The target is a DDE Tnp4 domain-containing protein from Autobranchia, a large group of bivalve molluscs; the sequence used may be one domain of it. DDE domains are best known from transposases, enzymes that move DNA.

Target sequence: MKATPKCFENFKDTRIILDCTEIFVQTPSSLYTQSQTYSHYKGHNTFKALVGIDKVGAVVFVSRLWGGSVSNTQITRESGLYDLLEEGDAVMADKGFINIKDDLHQKGVKLYCPPFLTKSQFSKKEVEMTSRIASARIHVERKMEQIKNFRILQGVLPLSLCDISDEIFFVCAALTNLLPALVK

The site is a largely greasy groove. Helices supply Ile168, Phe170, Val171, Ala174, Leu175, Leu178 and Leu182, while charged residues, among them Arg64, Arg151, Asp166 and Glu167, lie around them. The binder is a 70-residue minibinder built mostly of strands.

Starting binder sequence: NYIDLDYIDGALKIKYKVDGKEDYAEVEIEDNKLSAKFEIDKGDEELEIELSYSSKTKKYSVTIRIKKIN

Backbone model:
């Protein structure tokens, strides 16, 4: 079955839609480790993953977990994502990824990202781009919810599981690709 | 129907219940490599699932094959 959601009609070259997600982890005993995992956004110690989906909503990329203080730029650069990209590809992401634009340009890859307001209001094209990116990103937000519905990821991940947390997150993300086949 | 992930006796296990049948598949983790391979019967179809992930190369694959059974 071939289906491209309407939000991608002007973005057919999109290889991957990116976002980060965070899972809560038990507060570490080390102050250094606490500084590496504390997310000011979540107000808790977290691990952060970079996740990419394709245009039909299937997970096609999952990074290892990082301490929740990592920036979107650093996790993207260090995750191995760039190794999947080829010249002519495009990456779609929210404004938090604007700083990877030059990295992608050096690889011949476009970044579809909402424009910043530089005048008193957006042009017609800027309004359209912002709206279509927001619509496409609803799919990635739904995917993050599906991943975090796995019970092992709900609540606060105990320190005893941190050694295999990369594996736990990957399996949960990958299993969400089965969900369409399992639903009646 | 559901699919979930449990950690039991030091191992990750994929737990699923489909069409009234409950079963587990074990996730193998060895030296930077994760793999799982299992099958789920749903109606007249068999879903063959293969997962692999290398934490060293950060590469993975997820394969779902569907075939009819009788």
């Amino acid at each position: 079955m071939k289906a491209t959601p309407k939000c991608f009609e002007n973005f057919k070259d999109t290889r991957i839609i990116l976002d980060c997600t965070e899972i809560f982890v038990q507060t570490p005993s080390s102050l250094y480790t606490q500084s590496q995992t504390y997310s000011h956004y979540k107000g808790h110690n977290t691990f952060k993953a970079l996740v990419g989906i394709d245009k039909v909503g299937a997970v096609v990329f999952v990074s290892r977990l990082w301490g929740g203080s990592v920036s979107n730029t650093q996790i993207t650069r260090e995750s191995g994502l760039y190794d999947l990209l080829e010249e002519g590809d495009a990456v779609m992401a929210d404004k938090g990824f604007i700083n990877i634009k030059d990295d992608l340009h050096q690889k011949g890859v476009k970044l579809y990202c909402p424009p910043f307001l530089t005048k008193s209001q957006f042009s017609k094209k800027e309004v359209e781009m912002t709206s279509r990116i927001a619509s496409a990103r609803i799919h990635v937000e739904r995917k993050m919810e599906q991943i975090k519905n796995f019970r092992i990821l709900q609540g606060v991940l105990p320190l005893s599981l941190c050694d295999i947390s990369d594996e736990i997150f990957f399996v949960c993300a990958a299993l969400t690709n089965l969900l369409p086949a399992l639903v009646k | 129907n559901y699919i979930d992930l449990d950690y039991i006796d030091g191992a990750l296990k994929i737990k699923y219940k489909v069409d009234g049948k409950e079963d587990y598949a074990e996730v193998e983790i060895e030296d930077n490599k994760l793999s799982a391979k299992f099958e789920i019967d749903k109606g007249d179809e068999e879903l063959e699932i293969e997962l692999s992930y290398s934490s060293k190369t950060k590469k993975y694959s997820v394969t779902i094959r569907i075939k009819k059974i009788n």

In its modelled complex, the binder's Ile3, Leu5, Ile14 and Leu34 packed against the helices, Asp4 lay beside the target's Arg151, and Lys58 sat close to the target's Arg64. All structures and rankings here are computed from modelled complexes, not measured. Each variant was compared with the working design, the best found up to that point.

The first variant combined Asn1Met, Asp4Lys, Ile14Tyr and Tyr60Phe. It scored far below the working design, which stayed unchanged. Asn1 had hydrogen-bonded to the backbone of the target's Leu182, Asp4 to that of Arg151, and Tyr60 to that of Val60; Ile14 had packed on Val171 and Leu175. The variant gave no dependable pose, so its new contacts cannot be read. Placing a positive lysine near Arg151 probably hurt, though four changes came together.

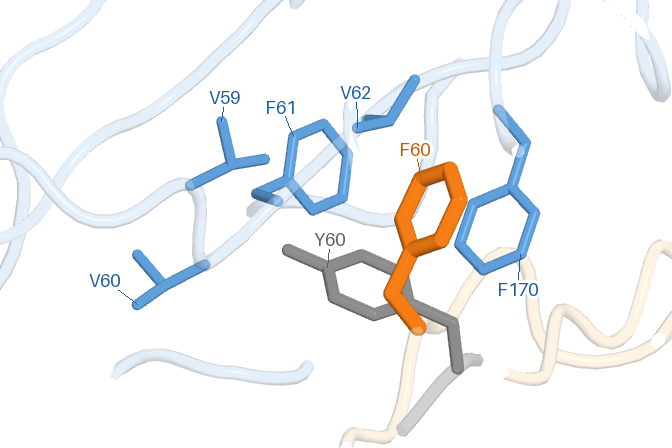
Tyr60Phe laid onto the earlier pose, with the old side chain gray, the new one orange and the target's Val60, Phe61, Val62 and Phe170 among the residues in blue. In every panel, a dashed line is a polar contact in that particular model; the text goes by what most predictions agree on, which may be fewer bonds.

The second variant carried Leu34Tyr, Lys42Asn, Ile49Ser and Lys58Ser. It ranked worse and was set aside. Tyr34 gained a hydrogen bond to the target's Glu167 and still packed on Phe170, but lost Val171. Asn42 no longer reached Ala181 and Leu182, Ser58 left Arg64, and Ser49 kept Leu178. The pose also shifted. One polar gain probably did not repay the lost packing.

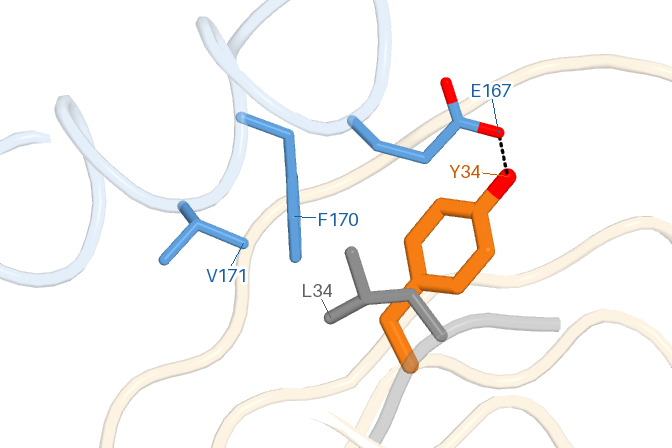
Leu34Tyr beside the target's Glu167, Phe170 and Val171.

Leu5Val, Leu34Ser, Lys42Asn and Ile49Leu were then combined. The expected loss of affinity was large, and the working design stood. Leu5 had filled a pocket formed by the target's Ile152, Ile168, Val171 and Cys172, while Leu34 had covered Phe170 and Val171. No trustworthy pose emerged. A smaller side chain at 5 and a polar one at 34 both offer less greasy surface, a likely part of the cause.

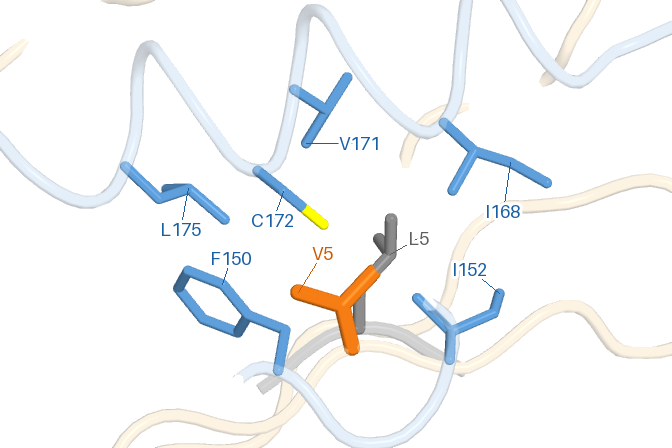
Leu5Val near the target's Ile152, Ile168, Val171 and Cys172.

Another variant paired Ile3Lys with Leu5Phe, neighbours on the first strand. It ranked far worse and was dropped. Ile3 had packed on the target's Phe150, Leu175 and Leu182. With the pose unresolved, the two effects cannot be separated, but a charged lysine is an unlikely fit among those greasy residues.

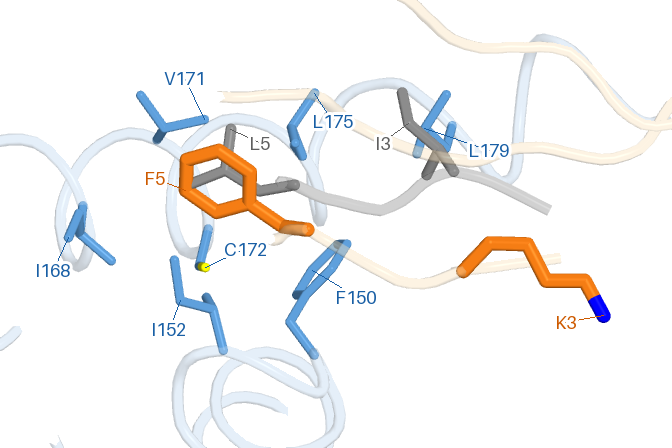
Leu5Phe and Ile3Lys near the target's Phe150, Ile168, Leu175 and Leu179.

Lys13Ile and Tyr53Gln came next. The variant scored far below the working design, which was kept. Position 13 had no steady target contact before or after. Tyr53 had packed on the target's Phe170; Gln53 touched nothing steadily. The binder shifted, losing the contacts of Lys42 with Leu182, Leu47 with Ala181 and Ile49 with Leu178. Losing an aromatic partner for Phe170 may have contributed.

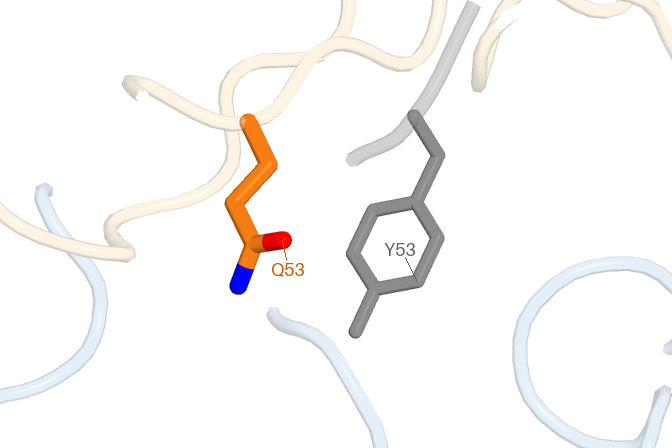
Tyr53Gln, with the old binder laid onto the new pose; no target residue is close enough to be drawn.

The following variant joined Asp4Phe and Leu5Ala. A large predicted loss followed, and neither substitution was kept. Asp4 had hydrogen-bonded to the backbone of the target's Arg151, which phenylalanine's side chain cannot do, and Ala5 is much smaller than the leucine it replaced. Both changes plausibly cost something, but no reliable pose shows how much.

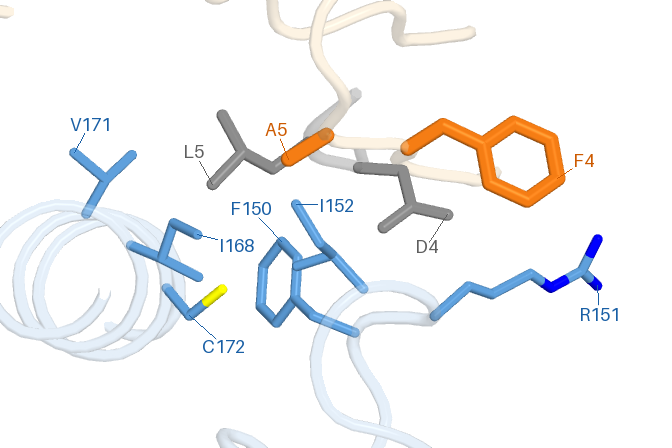
Leu5Ala and Asp4Phe laid onto the earlier pose, near the target's Phe150, Arg151, Ile168 and Val171.

Ile3Val and Asp4His made a milder-looking pair. It still ranked far worse, leaving the working design as it was. Val3 remains greasy but is smaller, and His4 lacks aspartate's negative charge beside the target's Arg151. Without a settled pose, the blame cannot be divided.

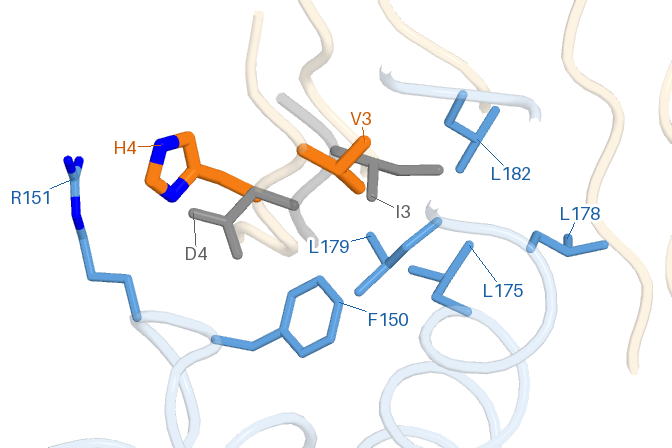
Ile3Val and Asp4His near the target's Phe150, Arg151, Leu175 and Leu182.

Asp4Arg, Phe38Ser, Leu51Gln and Tyr53Phe were introduced together. The variant was expected to reduce affinity greatly and was rejected. Phe38 and Leu51 had only grazed the target's helices, whereas Asp4 and Tyr53 had made firm contacts. Arg4 would set like charges together at the target's Arg151, a probable penalty; the pose was too uncertain to confirm it.

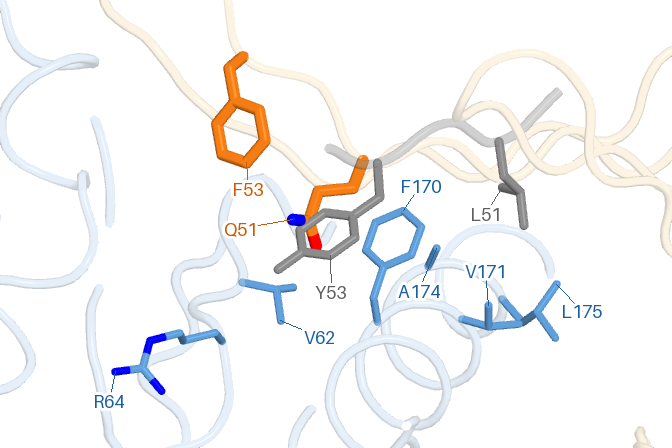
Tyr53Phe and Leu51Gln laid onto the earlier pose, near the target's Phe170, Val171, Ala174 and Leu175.

Tyr53Arg and Lys58Asp changed two residues near the edge of the site. This variant ranked better, and both substitutions were carried forward. Arg53 still packed on the target's Phe170. Lys58 had sat uncomfortably near Arg64, a like charge; Asp58 kept that contact and formed a salt bridge. Swapping repulsion for attraction probably helped, though the pair was not tested separately.

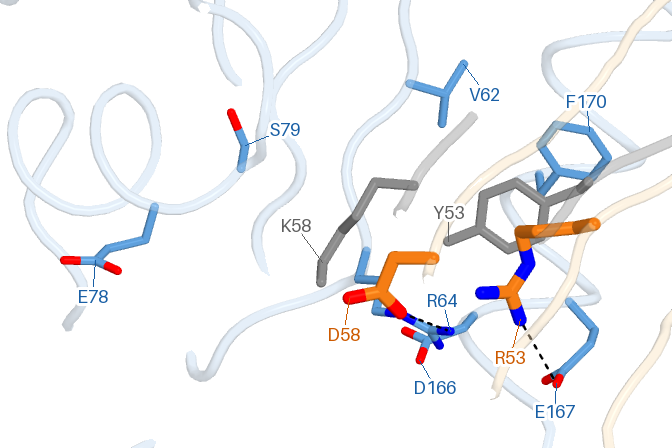
Tyr53Arg and Lys58Asp near the target's Arg64, Asp166, Glu167 and Phe170.

On that new background came Ile3Phe, Leu5Gly, Leu47Phe and Arg53Lys. The variant scored far below the working design, which kept Arg53 and Asp58. Leu47 had packed on the target's Ala181. Gly5 has no side chain to fill Leu5's pocket, a likely loss, but no dependable pose was produced and the other three changes may matter too.

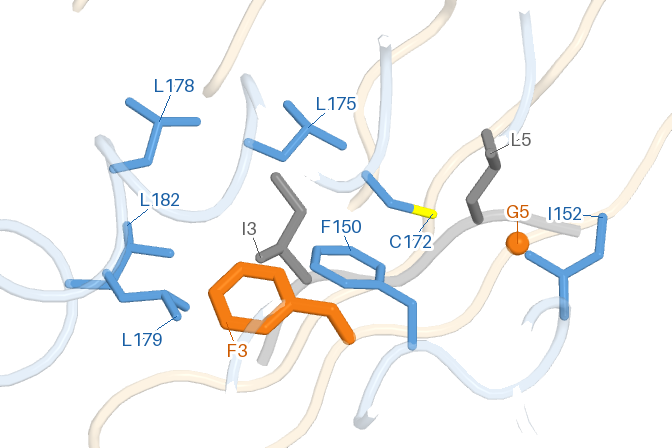
Ile3Phe and Leu5Gly laid onto the earlier pose, near the target's Phe150, Ile152, Cys172 and Leu182.

Asn1Ile, Ile3Glu, Leu5Asn and Ile14Pro altered the first two strands. The predicted loss was large, and nothing was kept. Charged Glu3 and polar Asn5 replaced residues that had packed in greasy surroundings, while proline commonly disrupts strands. Any of these could account for the missing pose.

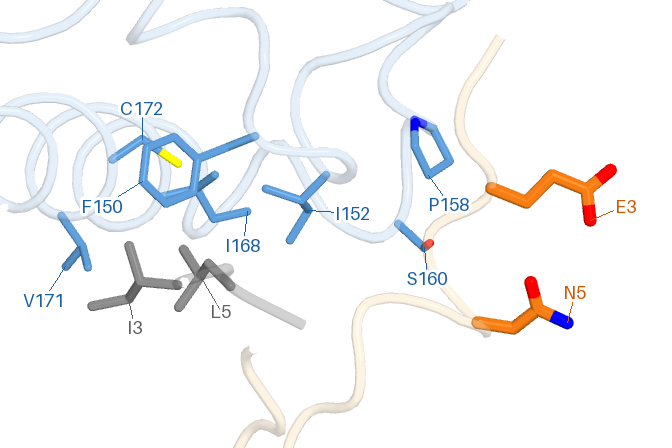
Leu5Asn and Ile3Glu laid onto the earlier pose, near the target's Phe150, Ile152, Ile168 and Val171.

Ile14Leu and Leu34Val exchanged greasy residues for greasy ones. Even so, the variant ranked far worse and was discarded. Val34 kept Leu34's contacts with the target's Glu167, Phe170 and Val171. Leu14 lost Val171 and only grazed Leu175, while Ile3 let go of Phe150 and Lys42 of Ala181 and Leu182. Side-chain shape, not just greasiness, seems to matter here.

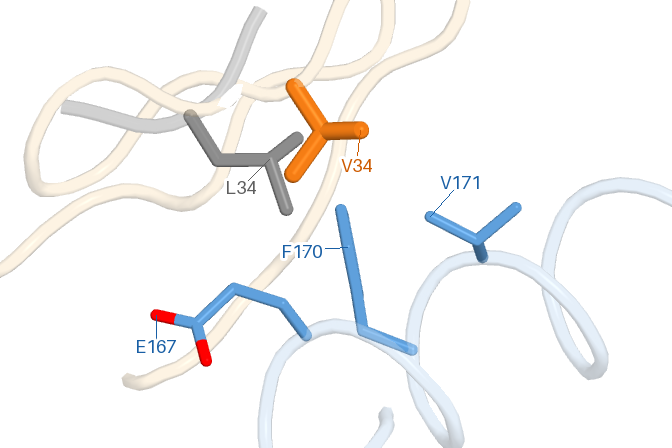
Leu34Val beside the target's Glu167, Phe170 and Val171.

Ile49Leu and Leu51Val were similarly conservative. The result was again far below the working design, which remained in place. Leu49 added Leu175 to its contact with the target's Leu178, and Val51 added Phe170 to Ala174. Elsewhere, Lys42 lost its packing and Tyr60 its hydrogen bond to the backbone of Val62. The contacts do not clearly explain so large a drop.

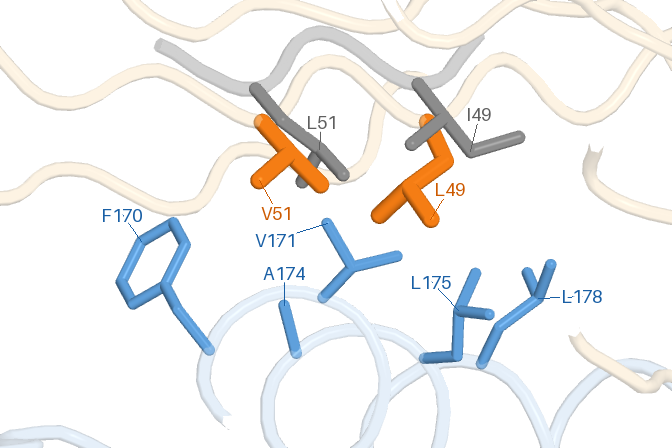
Leu51Val and Ile49Leu near the target's Phe170, Ala174, Leu175 and Leu178.

Ile3Phe, Leu5Tyr, Leu12Ile and Ile14Leu reshaped four greasy positions at once. The variant was expected to reduce affinity sharply and was not adopted. Leu12 had packed on the target's Ile164 and Ile168. The bulkier aromatics at 3 and 5 may have crowded the site, but the pose was unreliable.

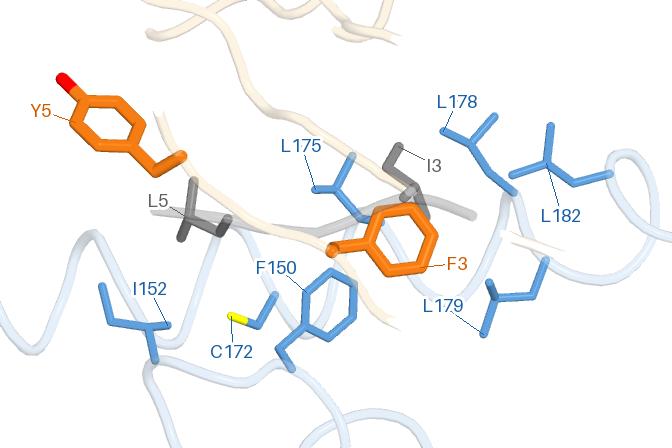
Ile3Phe and Leu5Tyr laid onto the earlier pose, near the target's Phe150, Ile152, Leu175 and Leu182.

Asp4Glu, Ser55Lys, Thr57Gly and Val62Asn formed another set of four. It ranked better, and all four joined the working design. Glu4 kept the hydrogen bond to the backbone of the target's Arg151 and packed on Phe150, though Asp4's salt bridge was no longer seen. Asn62 lost Ala174 but kept Phe170 and gained a hydrogen bond to the backbone of Val62. Ser55's backbone hydrogen bond to Arg64 disappeared, and position 57 made no steady contact. Asn62's polar gain may have helped; the share of each change is unknown.

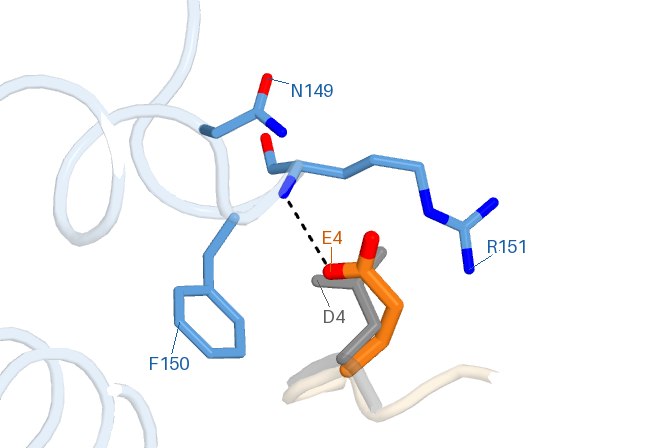
Asp4Glu near the target's Asn149, Phe150 and Arg151.

Leu5Phe, Leu12Met, Phe38Leu and Ser52Arg were tried on this background. The variant scored far below it and was rejected. Phe5 actually touched more of the target, adding Phe150 and Leu175, but Met12 kept only Glu167, Leu38 merely grazed Leu178, and Ile14 lost Val171. More contact at one position probably did not offset poorer packing around it.

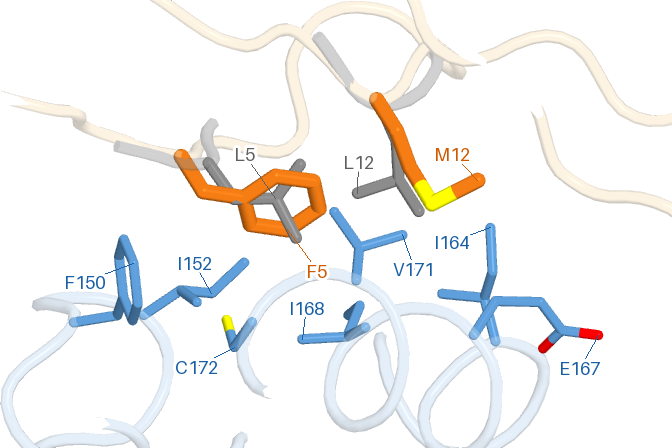
Leu5Phe and Leu12Met near the target's Phe150, Ile164, Glu167 and Ile168.

Asp44Lys and Ile49Val made a small pair. The predicted loss was nevertheless large, and the working design held. Position 44 had no steady contact in either case, and Val49 still packed on the target's Leu178. Asn1 lost its packing on Leu182 and Lys184, and Val27 lost Val171. These changes leave the size of the drop largely unexplained.

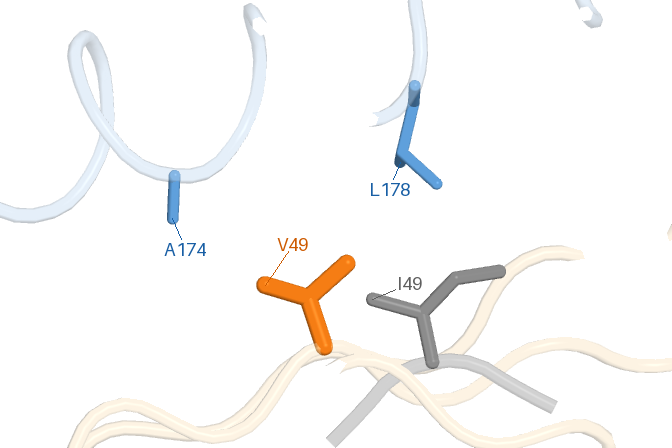
Ile49Val near the target's Ala174 and Leu178.

Val18Met, Arg53Pro, Asp58Asn and Asn62Gln were also combined. This variant ranked far worse, so none was retained. Arg53 had formed a salt bridge with the target's Glu167, and Asp58 one with Arg64; neither replacement carries a charge, and both bridges vanished. Gln62 lost its predecessor's hydrogen bond to the backbone of Val62. The whole pose shifted, and the lost charge pairing is a likely contributor.

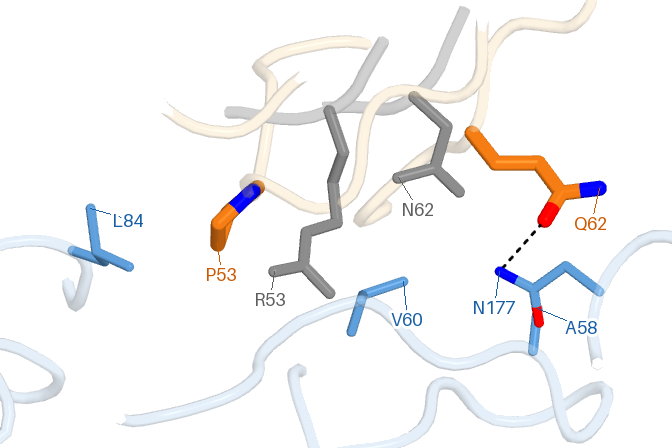
Asn62Gln and Arg53Pro, with the old binder laid onto the new pose, near the target's Val60, Leu84 and Asn177.

The best design overall was therefore the one carrying Asp4Glu, Tyr53Arg, Ser55Lys, Thr57Gly, Lys58Asp and Val62Asn. It ranked better than the start, with a confident predicted interface.

Final binder sequence: NYIELDYIDGALKIKYKVDGKEDYAEVEIEDNKLSAKFEIDKGDEELEIELSRSKKGDKYSNTIRIKKIN

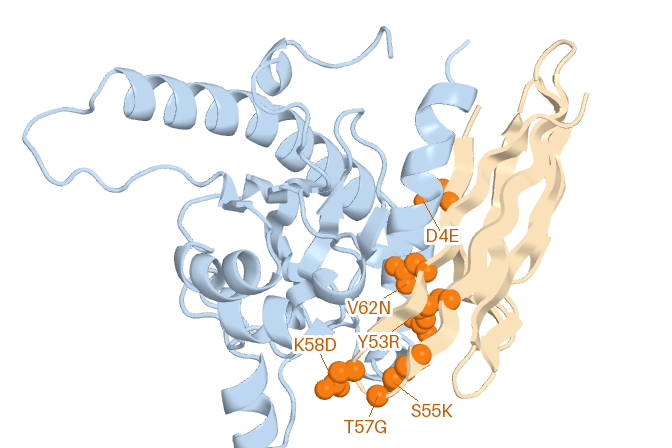
The whole final complex, with the target pale blue, the binder pale orange and the side chains that differ from the start shown as orange spheres.

The predictions favor a binder that keeps a well-shaped greasy core. Ile3, Leu5, Leu12, Ile14 and Leu34 cover the target's helices, and every variant that altered any of them ranked lower, whether the newcomer was polar, smaller, bulkier or merely a different greasy residue. Ile49 and Leu51 look similarly sensitive, although their contacts explain less.

Around that core, charge should complement the target. An acidic residue suits position 4, beside Arg151: the design accepted glutamate, while variants with lysine, arginine, histidine or phenylalanine there all fell far behind. Asp58 pairs with Arg64, despite lying near the like-charged Glu78, and Arg53 pairs with Glu167 while packing on Phe170. Asn1 and Asn62 offer polar side chains to the target's backbone at Leu182 and Val62.

What to avoid, then, is polar or charged residues in the core, like charges facing each other at the rim, and casual reshaping of packed positions. These lessons remain tentative, because every variant changed at least two residues and no substitution was judged alone.